Interviewer: The target is a DUF2624 domain-containing protein from Bacillaceae, possibly a single domain of it.

Target sequence: MKLLQNVINHKINTISQGELMKYAGQYQVSLTPAQADSIVKSVKGKNIDIFNDAKRSQLVKELARVIGPSKAKEINGLFLKLMK

Starting antibody Fv: VH: DVQLQESGPSLVKPSQTLSLTCSVTGDSISSRVSSWIRKFPGNRLEYMGFVANLGITDYNPSLKSRISITRDTSKNQYYLDLNSVTTEDTATYYCANLPFDYWGQGTLVTVSA VL: DIVLTQSPATLSVTPGNSVSLSCRASQSVGKELHWYQQKSHESPRLLIKYASTLESGIPSRFSGSGSGTDFTLSINSVETEDFGMYFCQQVHGTLITFGGGTKLEIK

This is the structural model for those sequences.
């Protein structure tokens, strides 16, 4: 549903460090505050459409450069859960 | 056959919290987007918000400080809490799917001292 | 917010005649405009989705047209069961709003 996708993308675009840490913990992804800050800087205000495979893949590649490939893979796992 | 049914108090005092339940049969709310809409005296409709998969919520900005929509998938129910009500919150409250293809009967809630 | 302005507020018609109801959006909503009917003591009923697509089970005398900011619901040969309120509703990004409604009543 396009409306739900728009809401999810908007929440990602406006996400705070605290919100990210809460959701990550809820889905058993361990983040340091520094990692959470880096992720927020990579997504906030960038209007990213995680439902577009190419755009999501570009974001995951950027995250891998900032927080490492293993943690970026975990974050992509969270994105894929949101898409279900 | 999908059916939605609102339940809760018909009279609430100002400053209290209005709490309503939507009971759903014929389909699972875990696969749906579950919304609340209200109709004021004078026939004005207002979208209030929804709750969806993973507990994702969206709220009408005019209500964002006062509204909470939650769900219990094990009971196939979802809920509206509207805090700090005034007489201006007197309306018929509907639960509905998104897109708005299935609606409950509506329940009139009067806010009066 | 996107404001939907419906006109006229009340439309009186003799059964058998045709009518058009207007919905104007304060900014473009593309085709994301939907129409509902609400009769007395009933819940709203979806008539038209995406400006012009008739919902399953809705009589073919109902039709919708328009895009962007100007939308029309047409009822060809109004029947007595058609009297009631008509609302337009839009989705733009994450915003959902309804128009103020048009009351269709017997002349």
């Amino acid at each position: 549903m396009k409306l739900l996708q728009n809401v999810i993308n908007h929440k990602i675009n406006t996400i705070s460090q605290g919100e990210l840490m809460k959701y990550a913990g809820q889905y058993q992804v361990s983040l340091t505050p520094a990692q959470a800050d880096s992720i927020v800087k990579s997504v906030k205000g960038k209007n990213i459409d995680i439902f577009n495979d190419a755009k999501r893949s570009q974001l995951v590649k950027e995250l891998a450069r900032v927080i490492g490939p293993s943690k970026a893979k975990e974050i992509n796992g969270l994105f894929l859960k949101l898409m279900k | 056959d999908v059916q939605l049914q609102e339940s809760g108090p018909s009279l609430v005092k100002p400053s209290q919290t209005l709490s309503l339940t939507c009971s759903v049969t014929g389909d699972s709310i875990s696969s749906r987007v579950s919304s609340w809409i209200r109709k004021f005296p004078g026939n004005r409709l207002e979208y209030m918000g929804f709750v969806a998969n993973l507990g994702i919520t969206d709220y009408n900005p005019s209500l964002k400080s006062r509204i909470s929509i939650t769900r219990d998938t094990s009971k196939n129910q979802y809920y509206l809490d509207l805090n700090s009500v005034t007489t201006e919150d007197t309306a018929t409250y509907y639960c509905a799917n998104l897109p708005f293809d299935y609606w409950g009967q509506g329940t009139l809630v009067t806010v009066s001292a | 917010d996107i404001v939907l302005t419906q006109s006229p507020a009340t439309l009186s018609v003799t059964p058998g005649n045709s009518v058009s109801l207007s919905c104007r959006a304060s900014q473009s909503v593309g085709k994301e405009l939907h129409w509902y009917q609400q009769k007395s003591h009933e819940s709203p009923r979806l008539l038209i989705k995406y400006a012009s697509t008739l919902e399953s089970g809705i009589p073919s005398r109902f039709s919708g047209s328009g895009s962007g900011t100007d939308f029309t619901l047409s009822i060809n040969s109004v029947e007595t069961e058609d009297f009631g309120m008509y609302f337009c509703q839009q989705v733009h990004g994450t915003l959902i709003t309804f128009g103020g409604g048009t009351k269709l009543e017997i002349k």

Designer: All structures and binding changes here are computed predictions, not measurements.

Interviewer: Numbering each chain sequentially, with H: for heavy, L: for light and no prefix for the target, what would you expect H:N53F/H:T57L/H:L98V to do to binding?

Designer: Probably weaken it greatly. Originally, H:N53 grazes K84, the H:T57 backbone hydrogen-bonds to K11, and H:L98 rests against M1 and L3. The mutant has no reliable pose, so the cause is unclear. The starting design remains the reference.

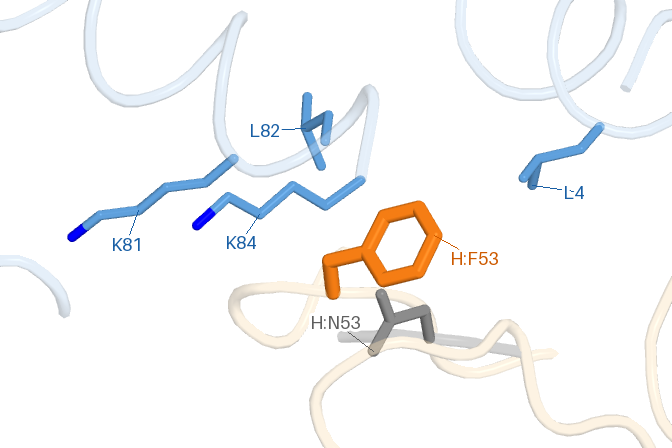
H:N53F near L4, K81, L82 and K84, with the old side chain gray, the new orange and target residues blue. Throughout, dashed lines are the polar contacts of just the one model drawn; the text counts only contacts that most of the models share.

Interviewer: Tell me whether H:L54S/H:D58N affects binding.

Designer: It seems to: predicted binding improves. In CDR-H2, leucine 54 lies against Y27 and L82; serine keeps L82 and makes a backbone hydrogen bond to Y27. H:N58 retains the aspartate's V7 contact, while H:T57 loses its K11 bond. Removing a charge beside hydrophobic V7 may help, but neither replacement is isolated. Both enter the reference.

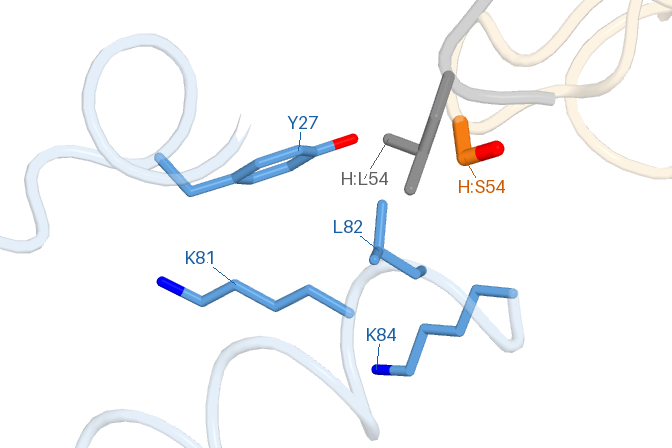
H:L54S beside Y27 and L82.

Interviewer: Does H:F50L make the antibody bind better?

Designer: Yes, predicted binding goes up, and it carries forward. Phenylalanine covers L3, L4 and V7, leucine only V7. However, H:V33 now reaches L4, and H:S54 hydrogen-bonds to the L82 backbone. The smaller side chain may let its neighbors settle closer.

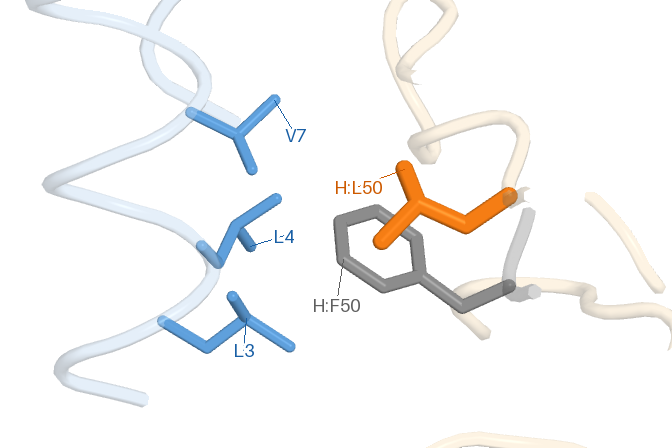
H:F50L facing L3, L4 and V7.

Interviewer: What would you expect from H:S54V/H:I56E?

Designer: Probably much weaker binding, and the pose is uncertain. H:S54 bonds to Y27, L82 and K84 in the reference, while H:I56 sits against I8, K11, Y23 and L82. Losing a hydroxyl and putting charge into a largely hydrophobic patch could both hurt.

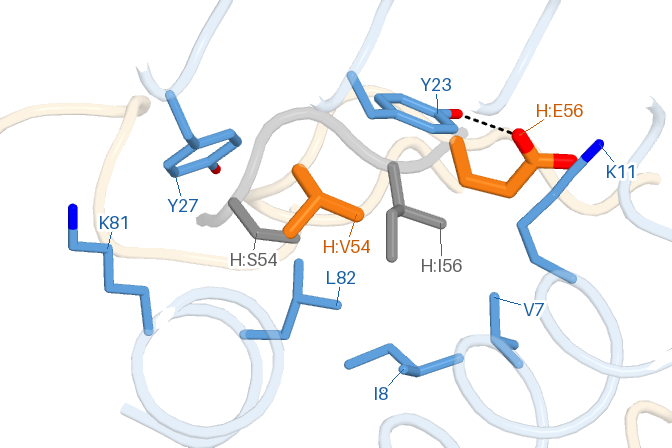
H:S54V/H:I56E near I8, K11, Y23, Y27 and L82.

Interviewer: Tell me whether H:G55M/L:E32Y/L:I96Y changes binding.

Designer: It appears to: modelled binding weakens. L:Y32 hydrogen-bonds to K2, which glutamate only brushed. But L:Y96 loosens the isoleucine's hold on L3, H:M55 merely skims Y23, Q26 and Y27, and H:S54 loses its L82 bond. Those losses may outweigh the gain.

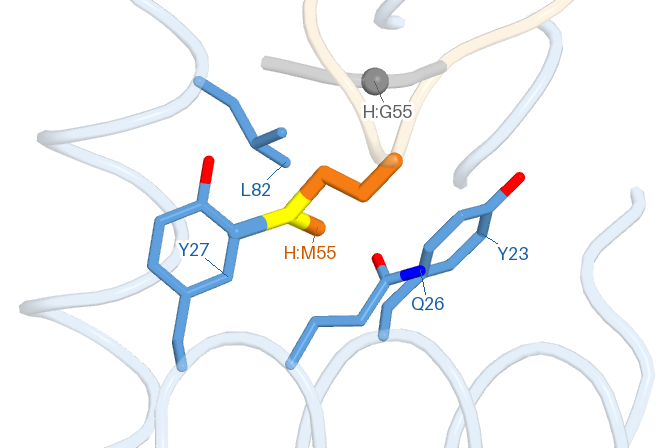
H:G55M near Y23, Q26 and Y27.

Interviewer: Does L:G93N improve binding?

Designer: No, predicted binding stays about the same, so glycine stays. Its backbone hydrogen bond to N6 gives way to a faint asparagine contact with L3, suggesting that this CDR-L3 bond is dispensable.

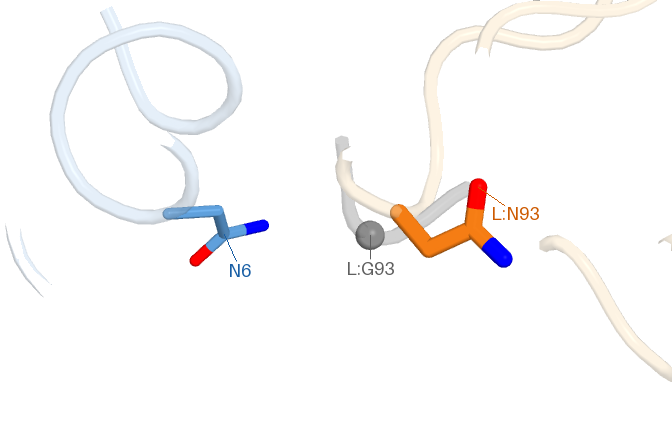
L:G93N beside N6.

Interviewer: What should H:L50Y/H:G55A/H:L98V do?

Designer: Probably weaken binding sharply. In the reference, H:L50 meets V7, H:L98 meets L3, and H:G55 grazes Y23. Tyrosine might crowd position 50, but without a trustworthy pose that is conjecture.

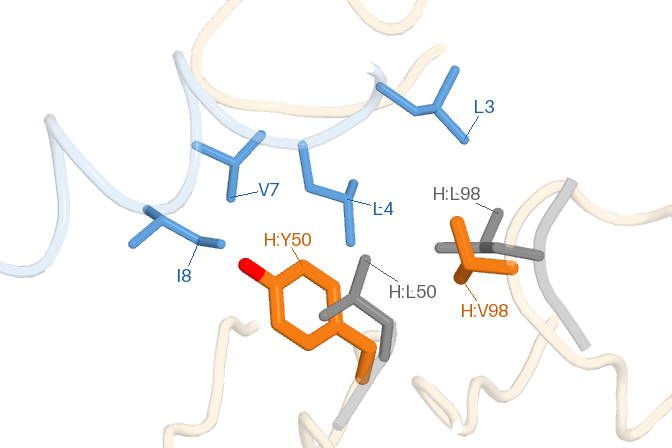
H:L50Y/H:L98V near L3, L4, V7 and I8.

Interviewer: Tell me whether H:I29S/H:L98G/L:E32D affects binding.

Designer: It seems to: computed binding improves, making this the reference. Shortening the CDR-L1 acid turns a glancing K2 contact into a salt bridge. H:G98 and L:V91 give up L3, but H:P99 picks it up, and H:R32 gains L4 and a bond to the M83 backbone. Heavy position 29 has no lasting contact either way. The salt bridge is a plausible contributor, though not isolated.

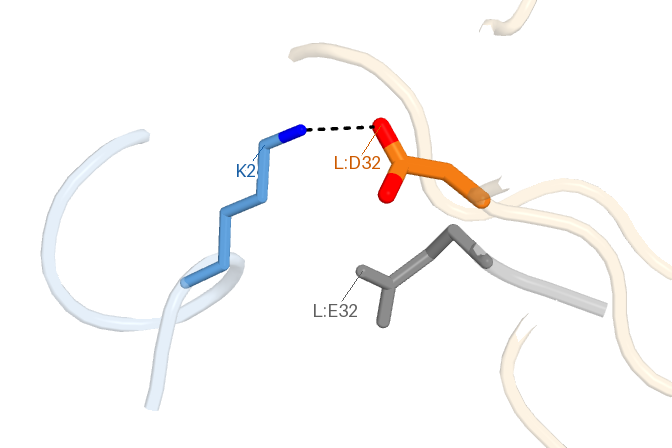
L:E32D beside K2.

Interviewer: Does H:R32M/H:L50F/L:V91R strengthen binding?

Designer: No, it is predicted to bind worse. H:M32 touches M1 and L4 but lacks arginine's M83 bond and K84 contact. H:F50 regains L3 and L4, while L:R91, like valine, hardly reaches L3 and N6. Elsewhere, contacts slip between H:S54 and L82, H:P99 and L3, and L:D32 and K2.

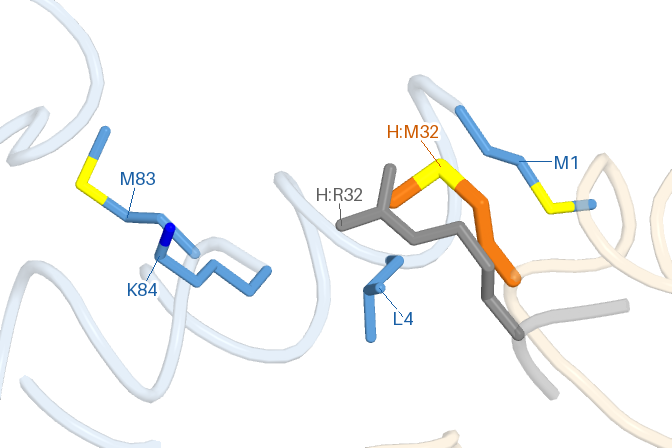
H:R32M near M1, L4, M83 and K84.

Interviewer: What would you expect of H:L50F/L:I96L?

Designer: Probably weaker binding. L:L96 keeps the L3 contact and H:F50 again adds L3 and L4. H:T57 regains its K11 bond, but H:S54 loses packing with L82, H:I56 with Y23, and H:P99 with L3. The ring seems to gain contacts at its neighbors' expense.

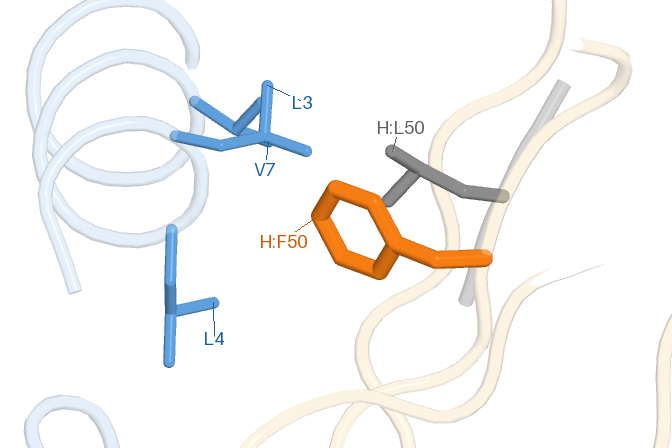
H:L50F facing L3, L4 and V7.

Interviewer: Tell me whether H:L50F/H:S54D alters binding.

Designer: It appears to: predicted binding falls steeply, with no dependable pose. Besides restoring the ring near V7, it replaces the serine bonded to Y27 and L82. Aspartate may be poorly suited to facing a backbone carbonyl, since it cannot donate a hydrogen bond.

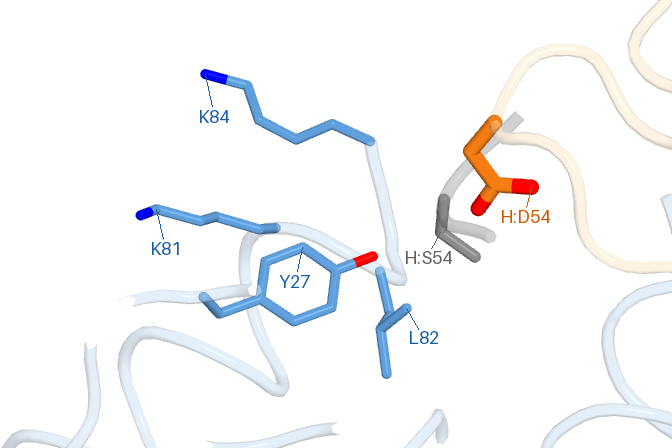
H:S54D near Y27, L82 and K84.

Interviewer: Does H:S31V make it bind better?

Designer: No, modelled binding is worse. Neither residue at this CDR-H1 position holds a target contact. H:P99 loses L3, but the contacts don't explain why.

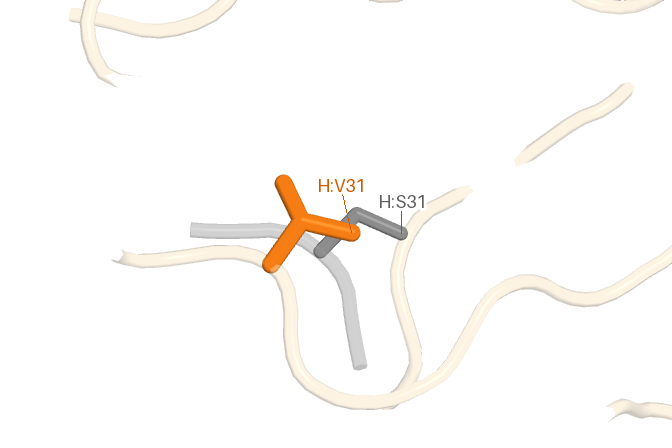
H:S31V, with no target residue close enough to draw.

Interviewer: What would you expect H:P99E/L:I96V to do?

Designer: Probably strengthen binding, so both join the reference. In CDR-H3, position 99 moves from L3 to M1, while L:V96 still contacts L3. L:Y50 gains a hydrogen bond to the K2 backbone, and the L:V91 backbone gains one to N6. H:R32 loses L4 and M83, and H:S54 its Y27 bond. A closer fit around the target's N-terminus may more than compensate.

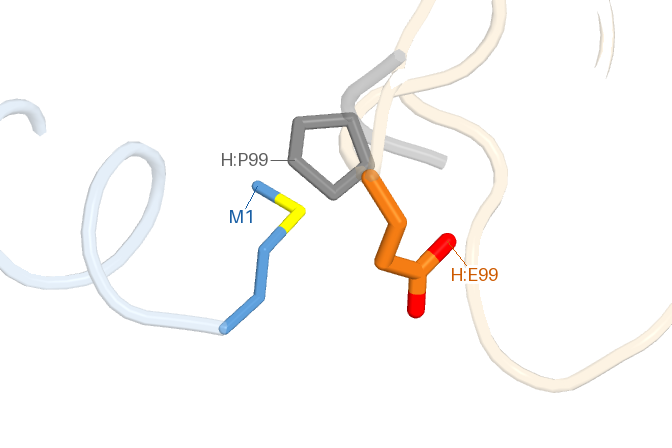
H:P99E beside M1, with the old binder laid onto the new pose.

Interviewer: Tell me whether H:L50Y/H:I56F affects binding.

Designer: It seems to: predicted binding weakens drastically. H:L50 now lies against L3 and V7, and H:I56 against K11, Y23 and L82. Two rings may overfill these sites, although the mutant's pose is too uncertain to tell.

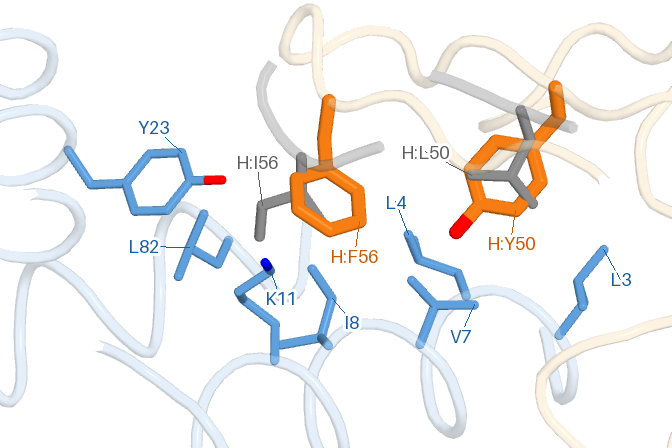
H:L50Y/H:I56F near L3, V7, K11, Y23 and L82.

Interviewer: Does H:N58Y/H:G98D/L:D32E improve binding?

Designer: No, computed binding drops. H:Y58 keeps V7, and H:D98 only skims M1, L3 and L4. L:E32 loses the K2 salt bridge, and the L:Y50 and L:V91 hydrogen bonds go too. This again suggests that the shorter acid suits K2 better.

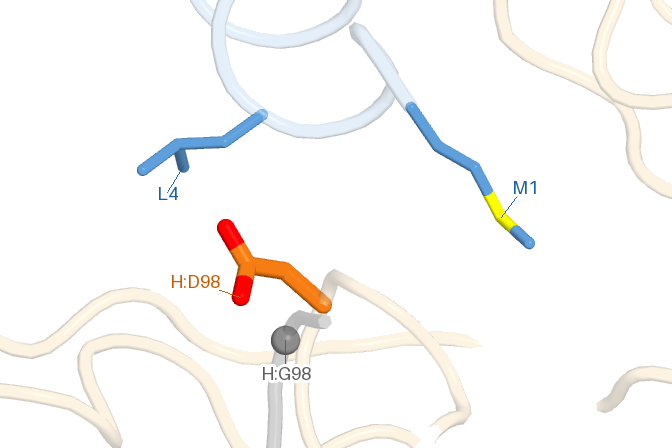
H:G98D near M1 and L4.

Interviewer: What should H:G55Y/H:E99F do?

Designer: Probably weaken binding. H:Y55 finds no stable partner where glycine brushed Y23. H:F99 touches M1 as glutamate does, and H:S54 loses a backbone bond to Q26. Glycine's flexibility or glutamate's charge could matter.

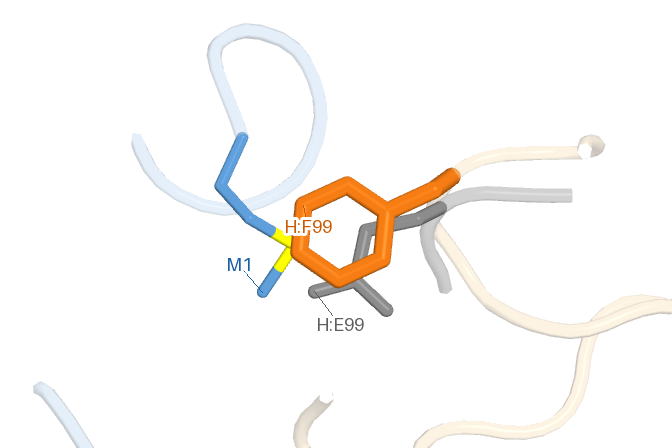
H:E99F beside M1.

Interviewer: Tell me whether H:V33I/H:A52M/H:G98P changes binding.

Designer: It doesn't appear to in the prediction, so the reference stands. H:I33 keeps L4, H:M52 extends from a faint L4 contact to cover L4, V7 and I8, and H:P98 reaches L4. But H:L50 loses V7, so the extra bulk may mostly redistribute packing.

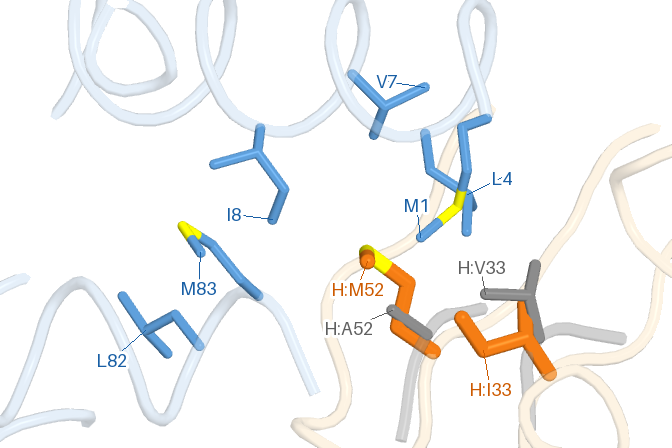
H:V33I/H:A52M near L4, V7 and I8.

Interviewer: Does H:S54L/H:G98L/H:E99K make it bind better?

Designer: No, it is predicted to bind worse. H:L54 adds K81 and shifts its backbone bond from Q26 to Y27. H:L98 covers M1, L3 and L4, while H:V33 loses L4. H:K99 still touches M1, but reverses the charge near a positive N-terminus, which may be costly.

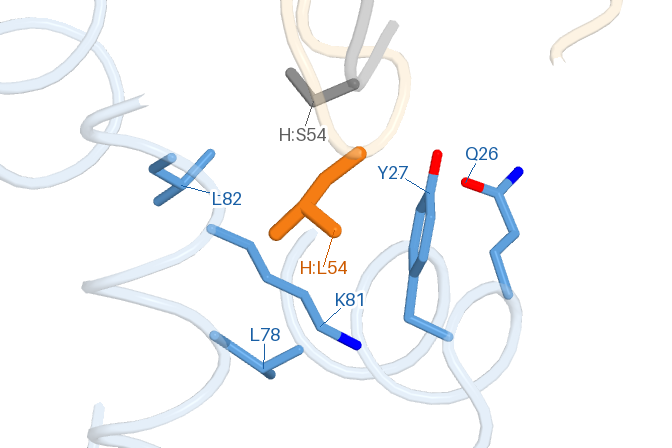
H:S54L near Q26, Y27, K81 and L82.

Interviewer: Which design is best overall?

Designer: The one carrying H:I29S/H:F50L/H:L54S/H:D58N/H:L98G/H:P99E and L:E32D/L:I96V. It is predicted to bind far better than the start, with a confidently modelled interface.

Final sequence: VH: DVQLQESGPSLVKPSQTLSLTCSVTGDSSSSRVSSWIRKFPGNRLEYMGLVANSGITNYNPSLKSRISITRDTSKNQYYLDLNSVTTEDTATYYCANGEFDYWGQGTLVTVSA VL: DIVLTQSPATLSVTPGNSVSLSCRASQSVGKDLHWYQQKSHESPRLLIKYASTLESGIPSRFSGSGSGTDFTLSINSVETEDFGMYFCQQVHGTLVTFGGGTKLEIK

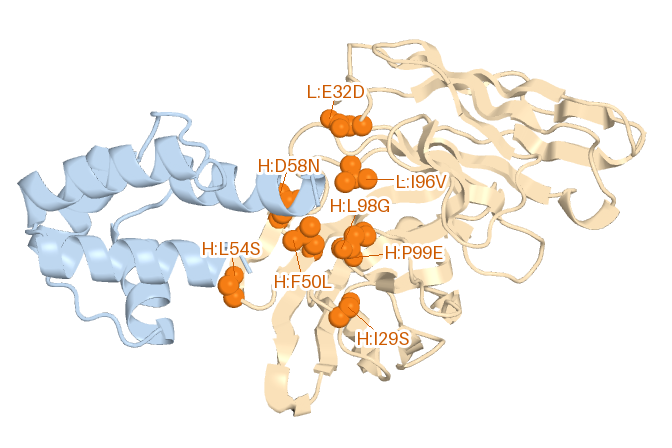
The final complex, target pale blue and binder pale orange, with changed side chains as orange spheres.

Interviewer: What does this target want from a binder?

Designer: The predictions favor moderately sized hydrophobic side chains against L3, L4 and V7 in its N-terminal helix, namely H:V33, H:L50 and L:V96, supported by H:F100, H:N58 and L:T94. H:I56 should stay aliphatic against K11, Y23 and L82, with small, polar H:S54 beside Q26, Y27 and L82. At the N-terminus, they favor the short acid L:D32 and L:Y50 for K2, and H:E99 by M1, with backbone bonds from CDR-L3 to N6.

They argue against aromatics at heavy position 50 and, less firmly because those replacements never come alone, against charge or a ring at 56, valine or aspartate at 54, and replacing H:G55. Extra contacts bring no reliable predicted gain when neighboring ones are lost.